Engineer: A lysine stands out on this target, a bacterial anti-sigma factor antagonist, offering both a charged tip and a long, greasy stem beside a hydrophobic patch.

The target sequence is MIEFNQESRDGVVVLTVKGRLDAVAAPELRPTIDQLVADKQKWVVFDLHELQMIDSSGVGAIVSLFKRLRMIGGDVKIACLTGQPKEIFRLLRLDRAFDIYDALDTAIAKLKK

The starting minibinder is QNYSYFLKRYLRAMIKGLKEIFKEDFPDAYEEYEKRKREKKKNESDDIVVELLEDFDEVEKEL

Structure prediction before any mutation:
Amino acid sequence: MIEFNQESRDGVVVLTVKGRLDAVAAPELRPTIDQLVADKQKWVVFDLHELQMIDSSGVGAIVSLFKRLRMIGGDVKIACLTGQPKEIFRLLRLDRAFDIYDALDTAIAKLKK
Amino acid sequence: QNYSYFLKRYLRAMIKGLKEIFKEDFPDAYEEYEKRKREKKKNESDDIVVELLEDFDEVEKEL
């Protein structure tokens, strides 16, 4: 079961994703991602503090947003990775591509420049 | 060190799935990645998707 939430904090969009981000859930997140890009929202943080599992579909959704925002001069930060998702990011070397922070407020502050 | 058999299978499946997703969503980047692989280029690409695909190839070599 997935839950996700979107909120804005100081011009940064915070996407909170809870549960499993997999082939069932990733398509549910796609319209939100598409709308952010269409609205030219440049600064996004994924708050993954309650993300329990991620697979290739989930990683693909996150990378898709990242590439699309970078094309318009924006950026994506990752916050609060733990458990299986953290191990997946490390094993796939995604931590070389993404800036990853232990705290949500730190990630937001890096984008408010 | 050596990963367990099950972890290796899982990572290979993840990488295969991601390559399929990137080929569908970013076909120009995927074509550049394949061209660079055929030409054995070792310099880094400016395209994050190309860089990730090349990183996945390095991960697979370690499995």

Analyst: That is the target's Lys67. All structures and binding effects here are computed predictions, not measurements.

Engineer: Binder Leu52, in helix 3, rests on target Val63 and Leu94. Would changing leucine 52 to isoleucine leave binding unaffected?

Analyst: No, predicted binding rises, making this the running best. Ile52 keeps both partners and takes over target Ala97 from binder Ile48. Its branched shape may fit this hydrophobic patch better.

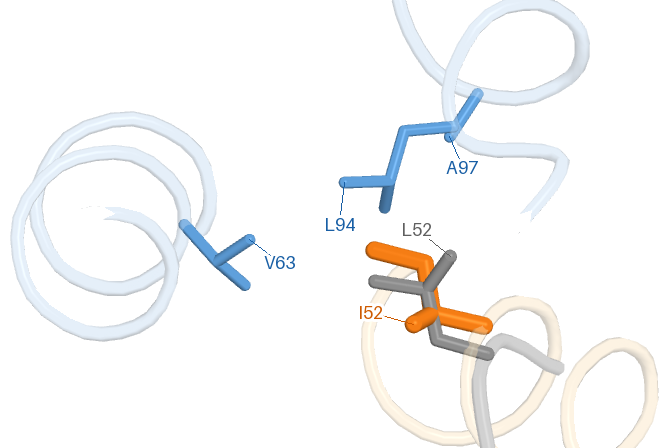
Leucine 52 to isoleucine by Val63, Leu94 and Ala97, with the old side chain gray, the new orange and target residues blue. These views use one predicted model apiece and draw its polar contacts as dashes; the text goes by what most predictions agree on, which may be fewer bonds.

Engineer: Glu58, in the same helix, grazes target Arg93. Does glutamate 58 to arginine tighten the hold?

Analyst: Seemingly not; the predicted grip stays similar. Arg58 sits near the like charges of target Arg93 and Arg96, perhaps too exposed for repulsion to matter.

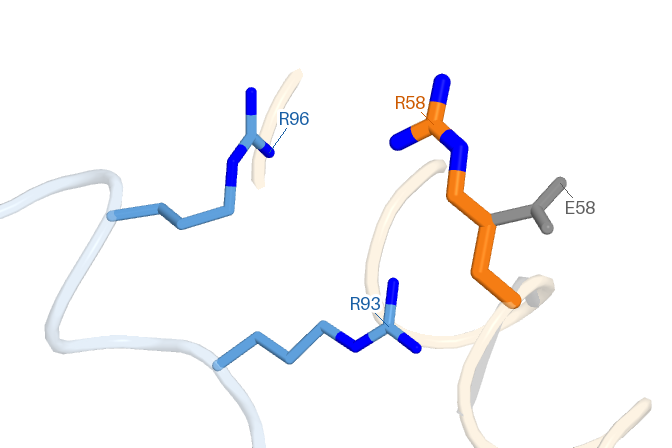
Glutamate 58 to arginine, near target Arg93 and Arg96.

Engineer: And glutamate 58 to aspartate, shortening that grazing side chain: gain, loss or wash?

Analyst: A predicted wash. Asp58 also just brushes Arg93, suggesting a peripheral position. Glu58 stays.

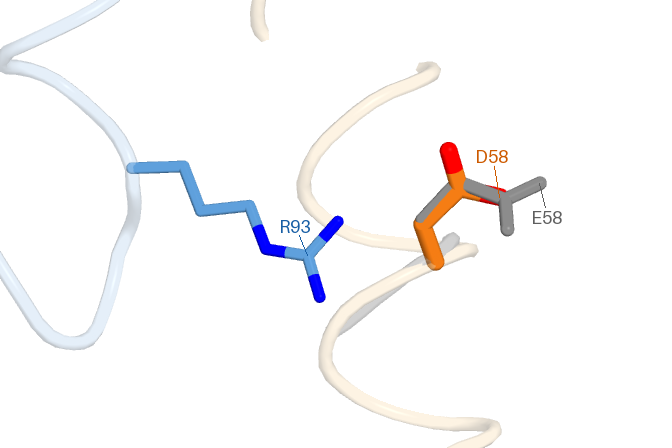
Glutamate 58 to aspartate, near target Arg93.

Engineer: In helix 1, Gly17 and Asp25 lack steady partners, and Ile21 skims target Ser56, Ser57 and Gly60. Helix 3's Ile48 lies against target Phe66 and Lys67. Do glycine 17 to aspartate, isoleucine 21 to glutamine, aspartate 25 to glutamate and isoleucine 48 to proline together improve binding?

Analyst: Yes, in the prediction, and all four enter the running best. On the target, Asp17 hydrogen-bonds to Ser56 and Gln21 to its backbone, while Glu25 forms a salt bridge with Arg30 and a hydrogen bond with Ser64. Pro48 adds contact with Arg70. Satisfying polar groups plausibly helps, but no single change can be credited.

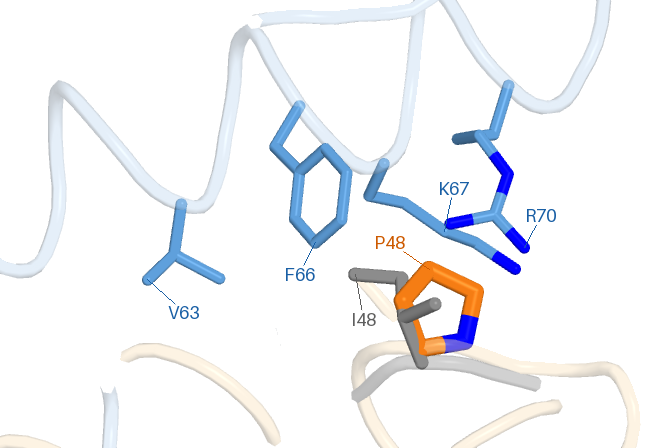
Isoleucine 48 to proline, beside target Phe66, Lys67 and Arg70.

Engineer: Binder Leu11 touches target Leu91, Asp17 bonds to Ser56, Val49 meets Lys67, and Ile52 covers Val63, Leu94 and Ala97. Would leucine 11 to serine, aspartate 17 to leucine, valine 49 to glutamine and isoleucine 52 to threonine leave binding unaffected?

Analyst: No, predicted binding falls sharply, and the variant cannot be placed reliably on the target. Making three hydrophobic contacts polar while removing a hydrogen-bonding group may be too much.

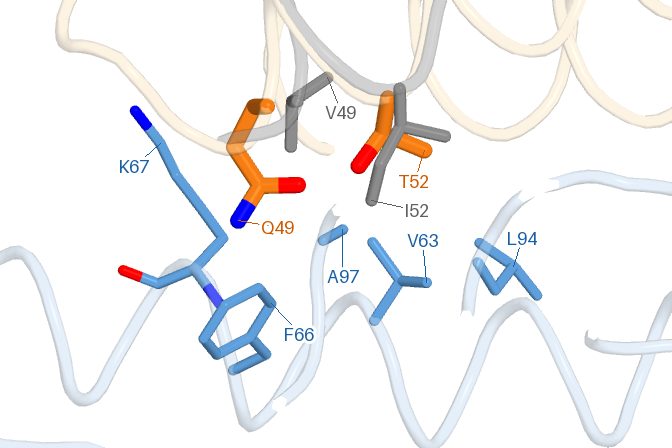
Isoleucine 52 to threonine and valine 49 to glutamine, overlaid on the earlier pose near target Val63, Lys67 and Leu94.

Engineer: Binder Leu18 sits on target Ser56 and Val59, Phe22 on Val63, and Phe26 on Ser64, Lys67 and Arg68. Binder Asp55 touches target Arg93 and pairs with Arg96. Do leucine 18 to phenylalanine, phenylalanine 22 to tyrosine, phenylalanine 26 to methionine and aspartate 55 to glutamate tighten the hold?

Analyst: Seemingly not; the modelled grip loosens greatly. Glu55 pairs with both arginines, but Phe18 shifts to target Val59, Gly60 and Val63, Tyr22 only grazes Lys67, and Met26 keeps Lys67 alone. Asp17 and Gln21 lose their hydrogen bonds, so added bulk may displace helix 1.

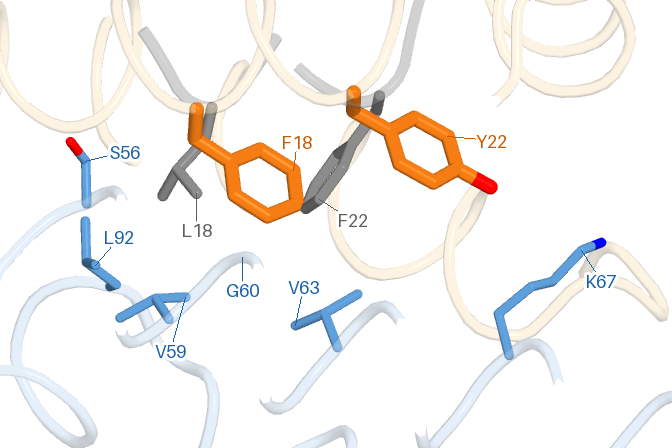
Leucine 18 to phenylalanine and phenylalanine 22 to tyrosine, near target Ser56, Val59, Val63 and Lys67.

Engineer: Take leucine 18 to lysine alone, at that contact with Ser56 and Val59: gain, loss or wash?

Analyst: A large predicted loss. Lys18 hydrogen-bonds to the Ser56 backbone but leaves Val59, while Gln21's bond and Glu25's salt bridge disappear. A charge probably sits poorly in this snug hydrophobic spot.

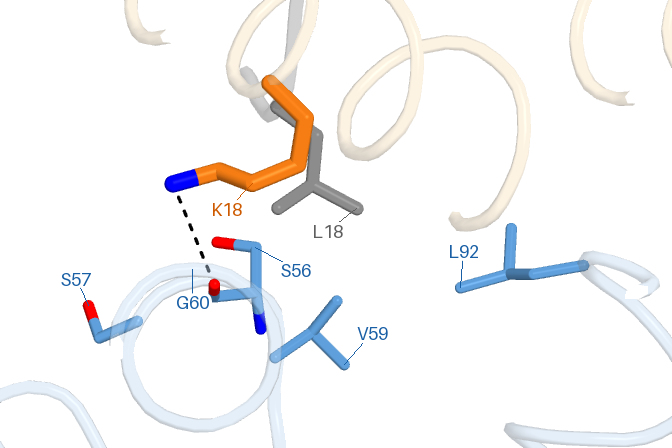
Leucine 18 to lysine, near target Ser56 and Val59.

Engineer: Leu11, in helix 1, leans on target Leu91. Does leucine 11 to phenylalanine make the binder stick better?

Analyst: No, predicted binding barely moves. The ring adds target Ile88, but binder Leu7 loses Leu91, possibly offsetting that.

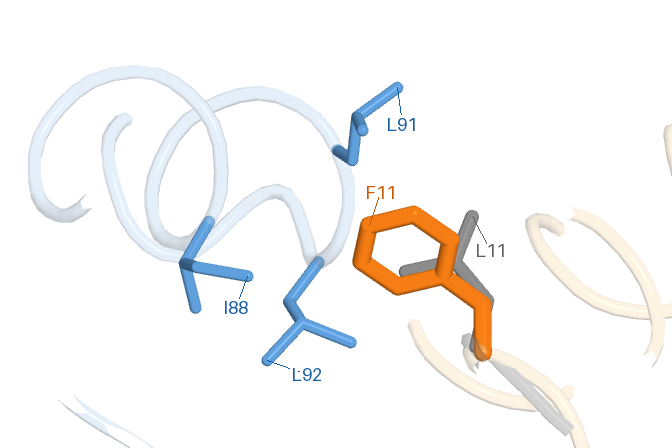
Leucine 11 to phenylalanine, beside target Ile88 and Leu91.

Engineer: Would leucine 11 to isoleucine leave binding unaffected at that same Leu91 contact?

Analyst: Essentially yes, as modelled. Ile11 still touches Leu91, so this spot seems to accept various hydrophobic shapes. Leu11 stays.

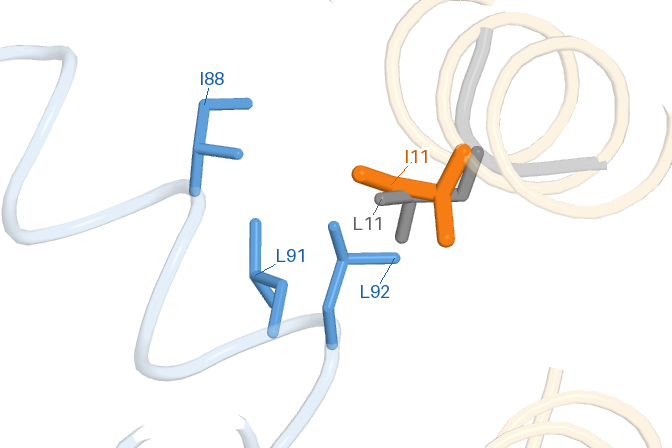
Leucine 11 to isoleucine, beside target Ile88 and Leu91.

Engineer: Binder Gln21 bonds to target Ser56, Phe22 touches Val63, Pro48 meets Phe66, Lys67 and Arg70, and Glu62 pairs with Arg93. Do glutamine 21 to aspartate, phenylalanine 22 to leucine, proline 48 to lysine and glutamate 62 to alanine tighten the hold?

Analyst: Seemingly not; the predicted grip loosens. Asp21 has no steady partner, Leu22 and Ala62 scarcely reach theirs, and Lys48 brings positive charge near Arg70. Asp17 also loses Ser56. Any of these could contribute.

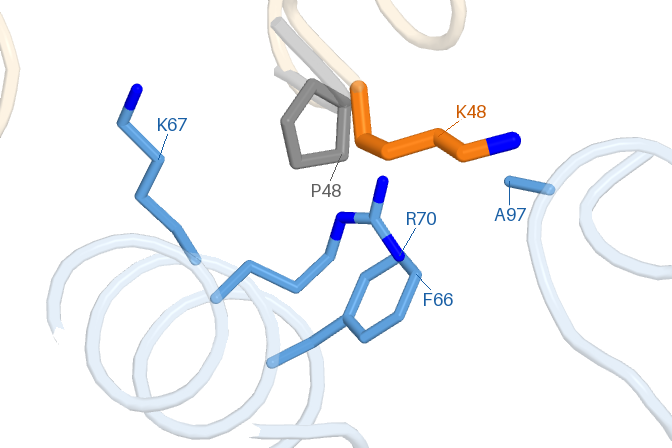
Proline 48 to lysine, near target Phe66, Lys67 and Arg70.

Engineer: Asp17 hydrogen-bonds to target Ser56. Aspartate 17 to glutamine: gain, loss or wash?

Analyst: A computed wash. Gln17 keeps the bond, so the charge appears dispensable.

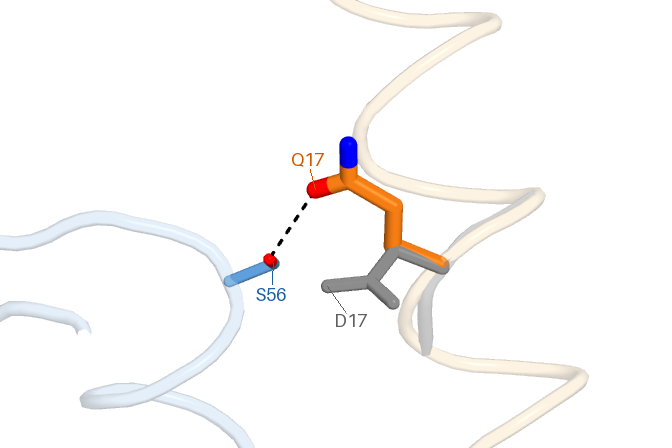
Aspartate 17 to glutamine, beside target Ser56.

Engineer: Does aspartate 17 to glutamate, at that Ser56 bond, improve binding?

Analyst: No, the prediction is about level. Glu17 makes the same bond, suggesting some freedom in length. Asp17 stays.

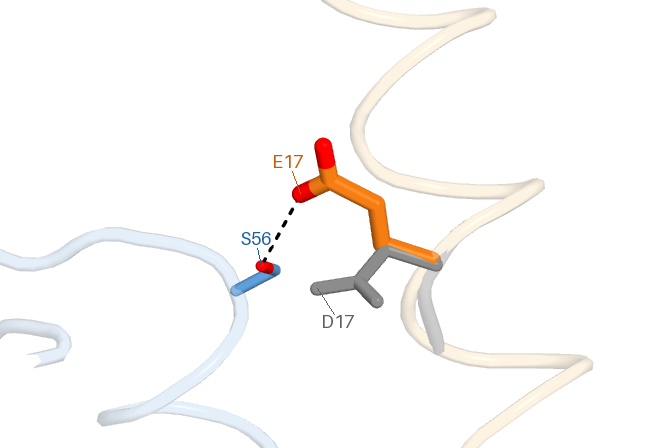
Aspartate 17 to glutamate, beside target Ser56.

Engineer: In the binder's loops, Tyr3 touches target Leu91, Phe26 covers Ser64, Lys67 and Arg68, and Asp47 pairs with Lys67. Asp17 still holds Ser56. Would tyrosine 3 to histidine, aspartate 17 to glutamate, phenylalanine 26 to leucine and aspartate 47 to phenylalanine leave binding unaffected?

Analyst: No, predicted binding drops. His3 loses Leu91 and Leu26 loses Arg68. Phe47 touches target Lys67 and Met71 but gives up the salt bridge, which binder Asp28 picks up. Glu17 keeps its bond and is neutral alone, so the loop changes are likelier causes.

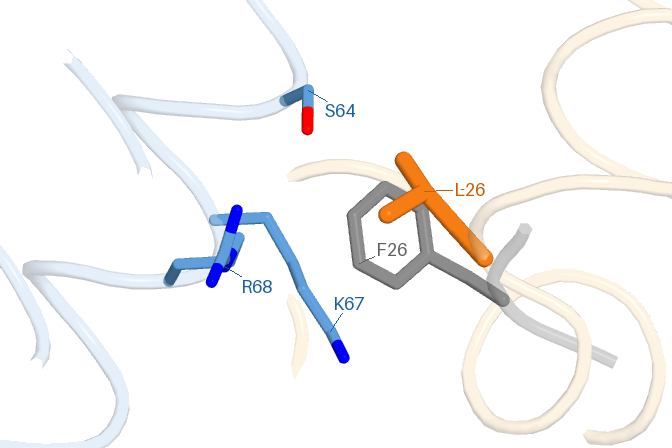
Phenylalanine 26 to leucine, near target Ser64, Lys67 and Arg68.

Engineer: Binder Lys41, in a loop, has no steady target partner. Does lysine 41 to isoleucine tighten the hold?

Analyst: Seemingly not; the modelled grip is similar. Ile41 also appears out of reach.

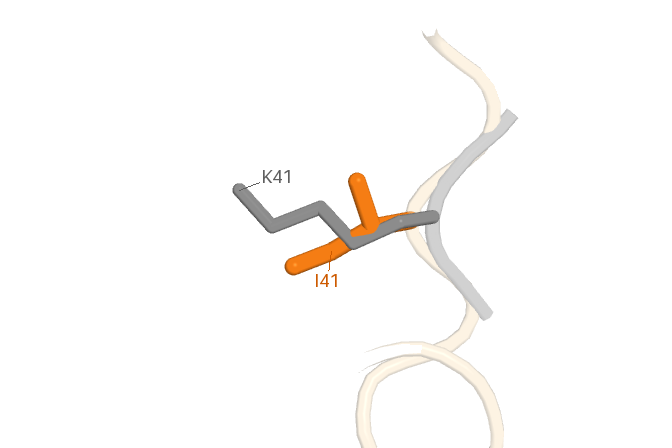
Lysine 41 to isoleucine, with no target residue close enough to show.

Engineer: Val49, in helix 3, lies against target Lys67. Valine 49 to leucine: gain, loss or wash?

Analyst: A predicted wash. Leu49 keeps that contact, probably along the lysine's stem, while small gains and losses elsewhere may cancel.

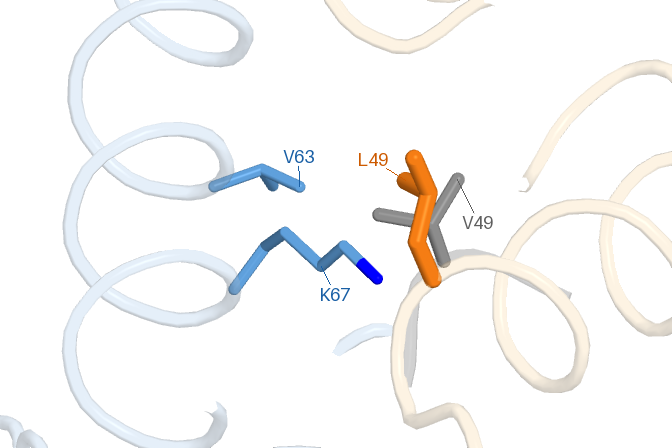
Valine 49 to leucine, near target Val63 and Lys67.

Engineer: Ala29, in helix 2, brushes target Lys67. Does alanine 29 to glycine improve binding?

Analyst: No, predicted binding stays roughly where it is. Gly29 loses a touch that seemingly matters little, and the running best stands.

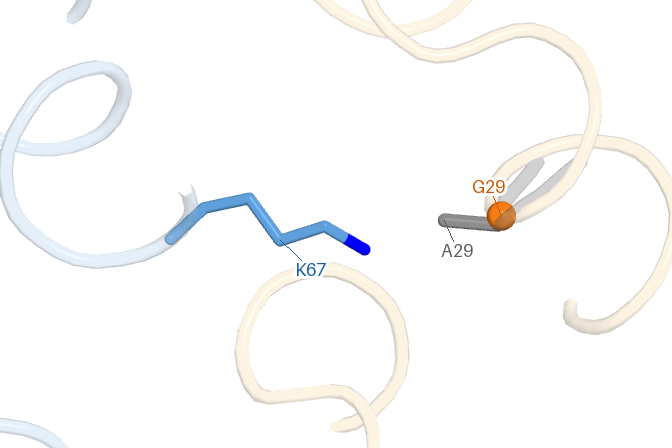
Alanine 29 to glycine, near target Lys67.

Engineer: Binder Asp17 holds target Ser56, Glu25 holds Arg30 and Ser64, Pro48 meets Phe66, Lys67 and Arg70, and Ile52 covers Val63, Leu94 and Ala97. Would aspartate 17 to glycine, glutamate 25 to aspartate, proline 48 to isoleucine and isoleucine 52 to leucine leave binding unaffected?

Analyst: No, predicted binding drops. Gly17 and Asp25 lack steady partners, Ile48 trades Arg70 for Ala97, and Leu52 keeps the same neighbours. The lost polar bonds may contribute, and Gln21 alone apparently cannot sustain the earlier gains.

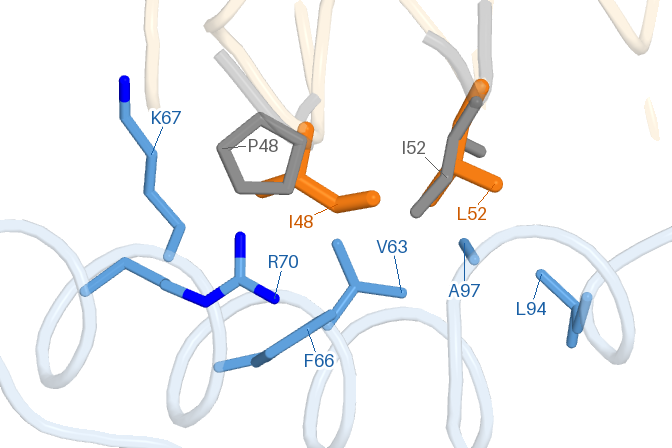
Proline 48 to isoleucine and isoleucine 52 to leucine, near target Val63, Phe66, Lys67, Arg70, Leu94 and Ala97.

Engineer: Which design comes out best overall?

Analyst: The one carrying Asp17, Gln21, Glu25, Pro48 and Ile52. It is predicted to bind far better than the start, with a confidently modelled interface.

Its sequence is QNYSYFLKRYLRAMIKDLKEQFKEEFPDAYEEYEKRKREKKKNESDDPVVEILEDFDEVEKEL

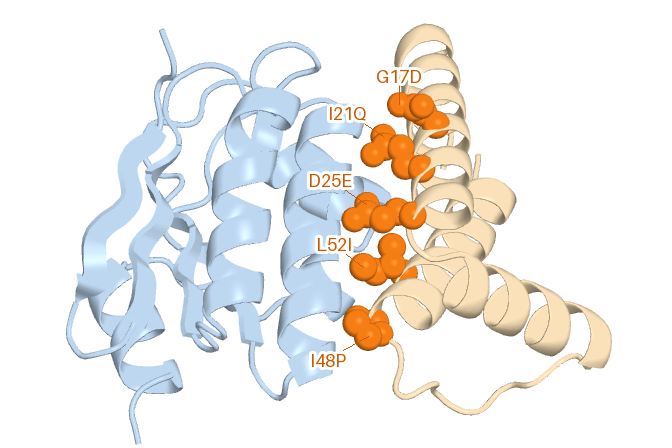
The final complex, with the target pale blue, the binder pale orange and changed side chains as orange spheres.

Engineer: What does this target want from a binder?

Analyst: The predictions favor a hydrophobic centre: binder Leu18 on target Val59, Phe22 and Ile52 around Val63, a sizeable nonpolar residue at 11 on Leu91, and Ile15 and Phe56 on Leu92. Binder Phe26, Pro48 and Val49 surround target Lys67.

Around that centre, they favor hydrogen-bonding side chains at binder 17 and 21 for target Ser56, and acids at binder 25, 47, 55 and 62 for target Arg30, Lys67, Arg96 and Arg93 respectively. Much of this rests on grouped changes or modelled contacts alone. Binder positions 29, 41 and 58 seem tolerant.

The clearest thing to avoid is lysine at binder 18. Less certainly, the predictions disfavor extra bulk at 18 and 22, polar replacements in the hydrophobic centre, and positive charge facing target Arg70.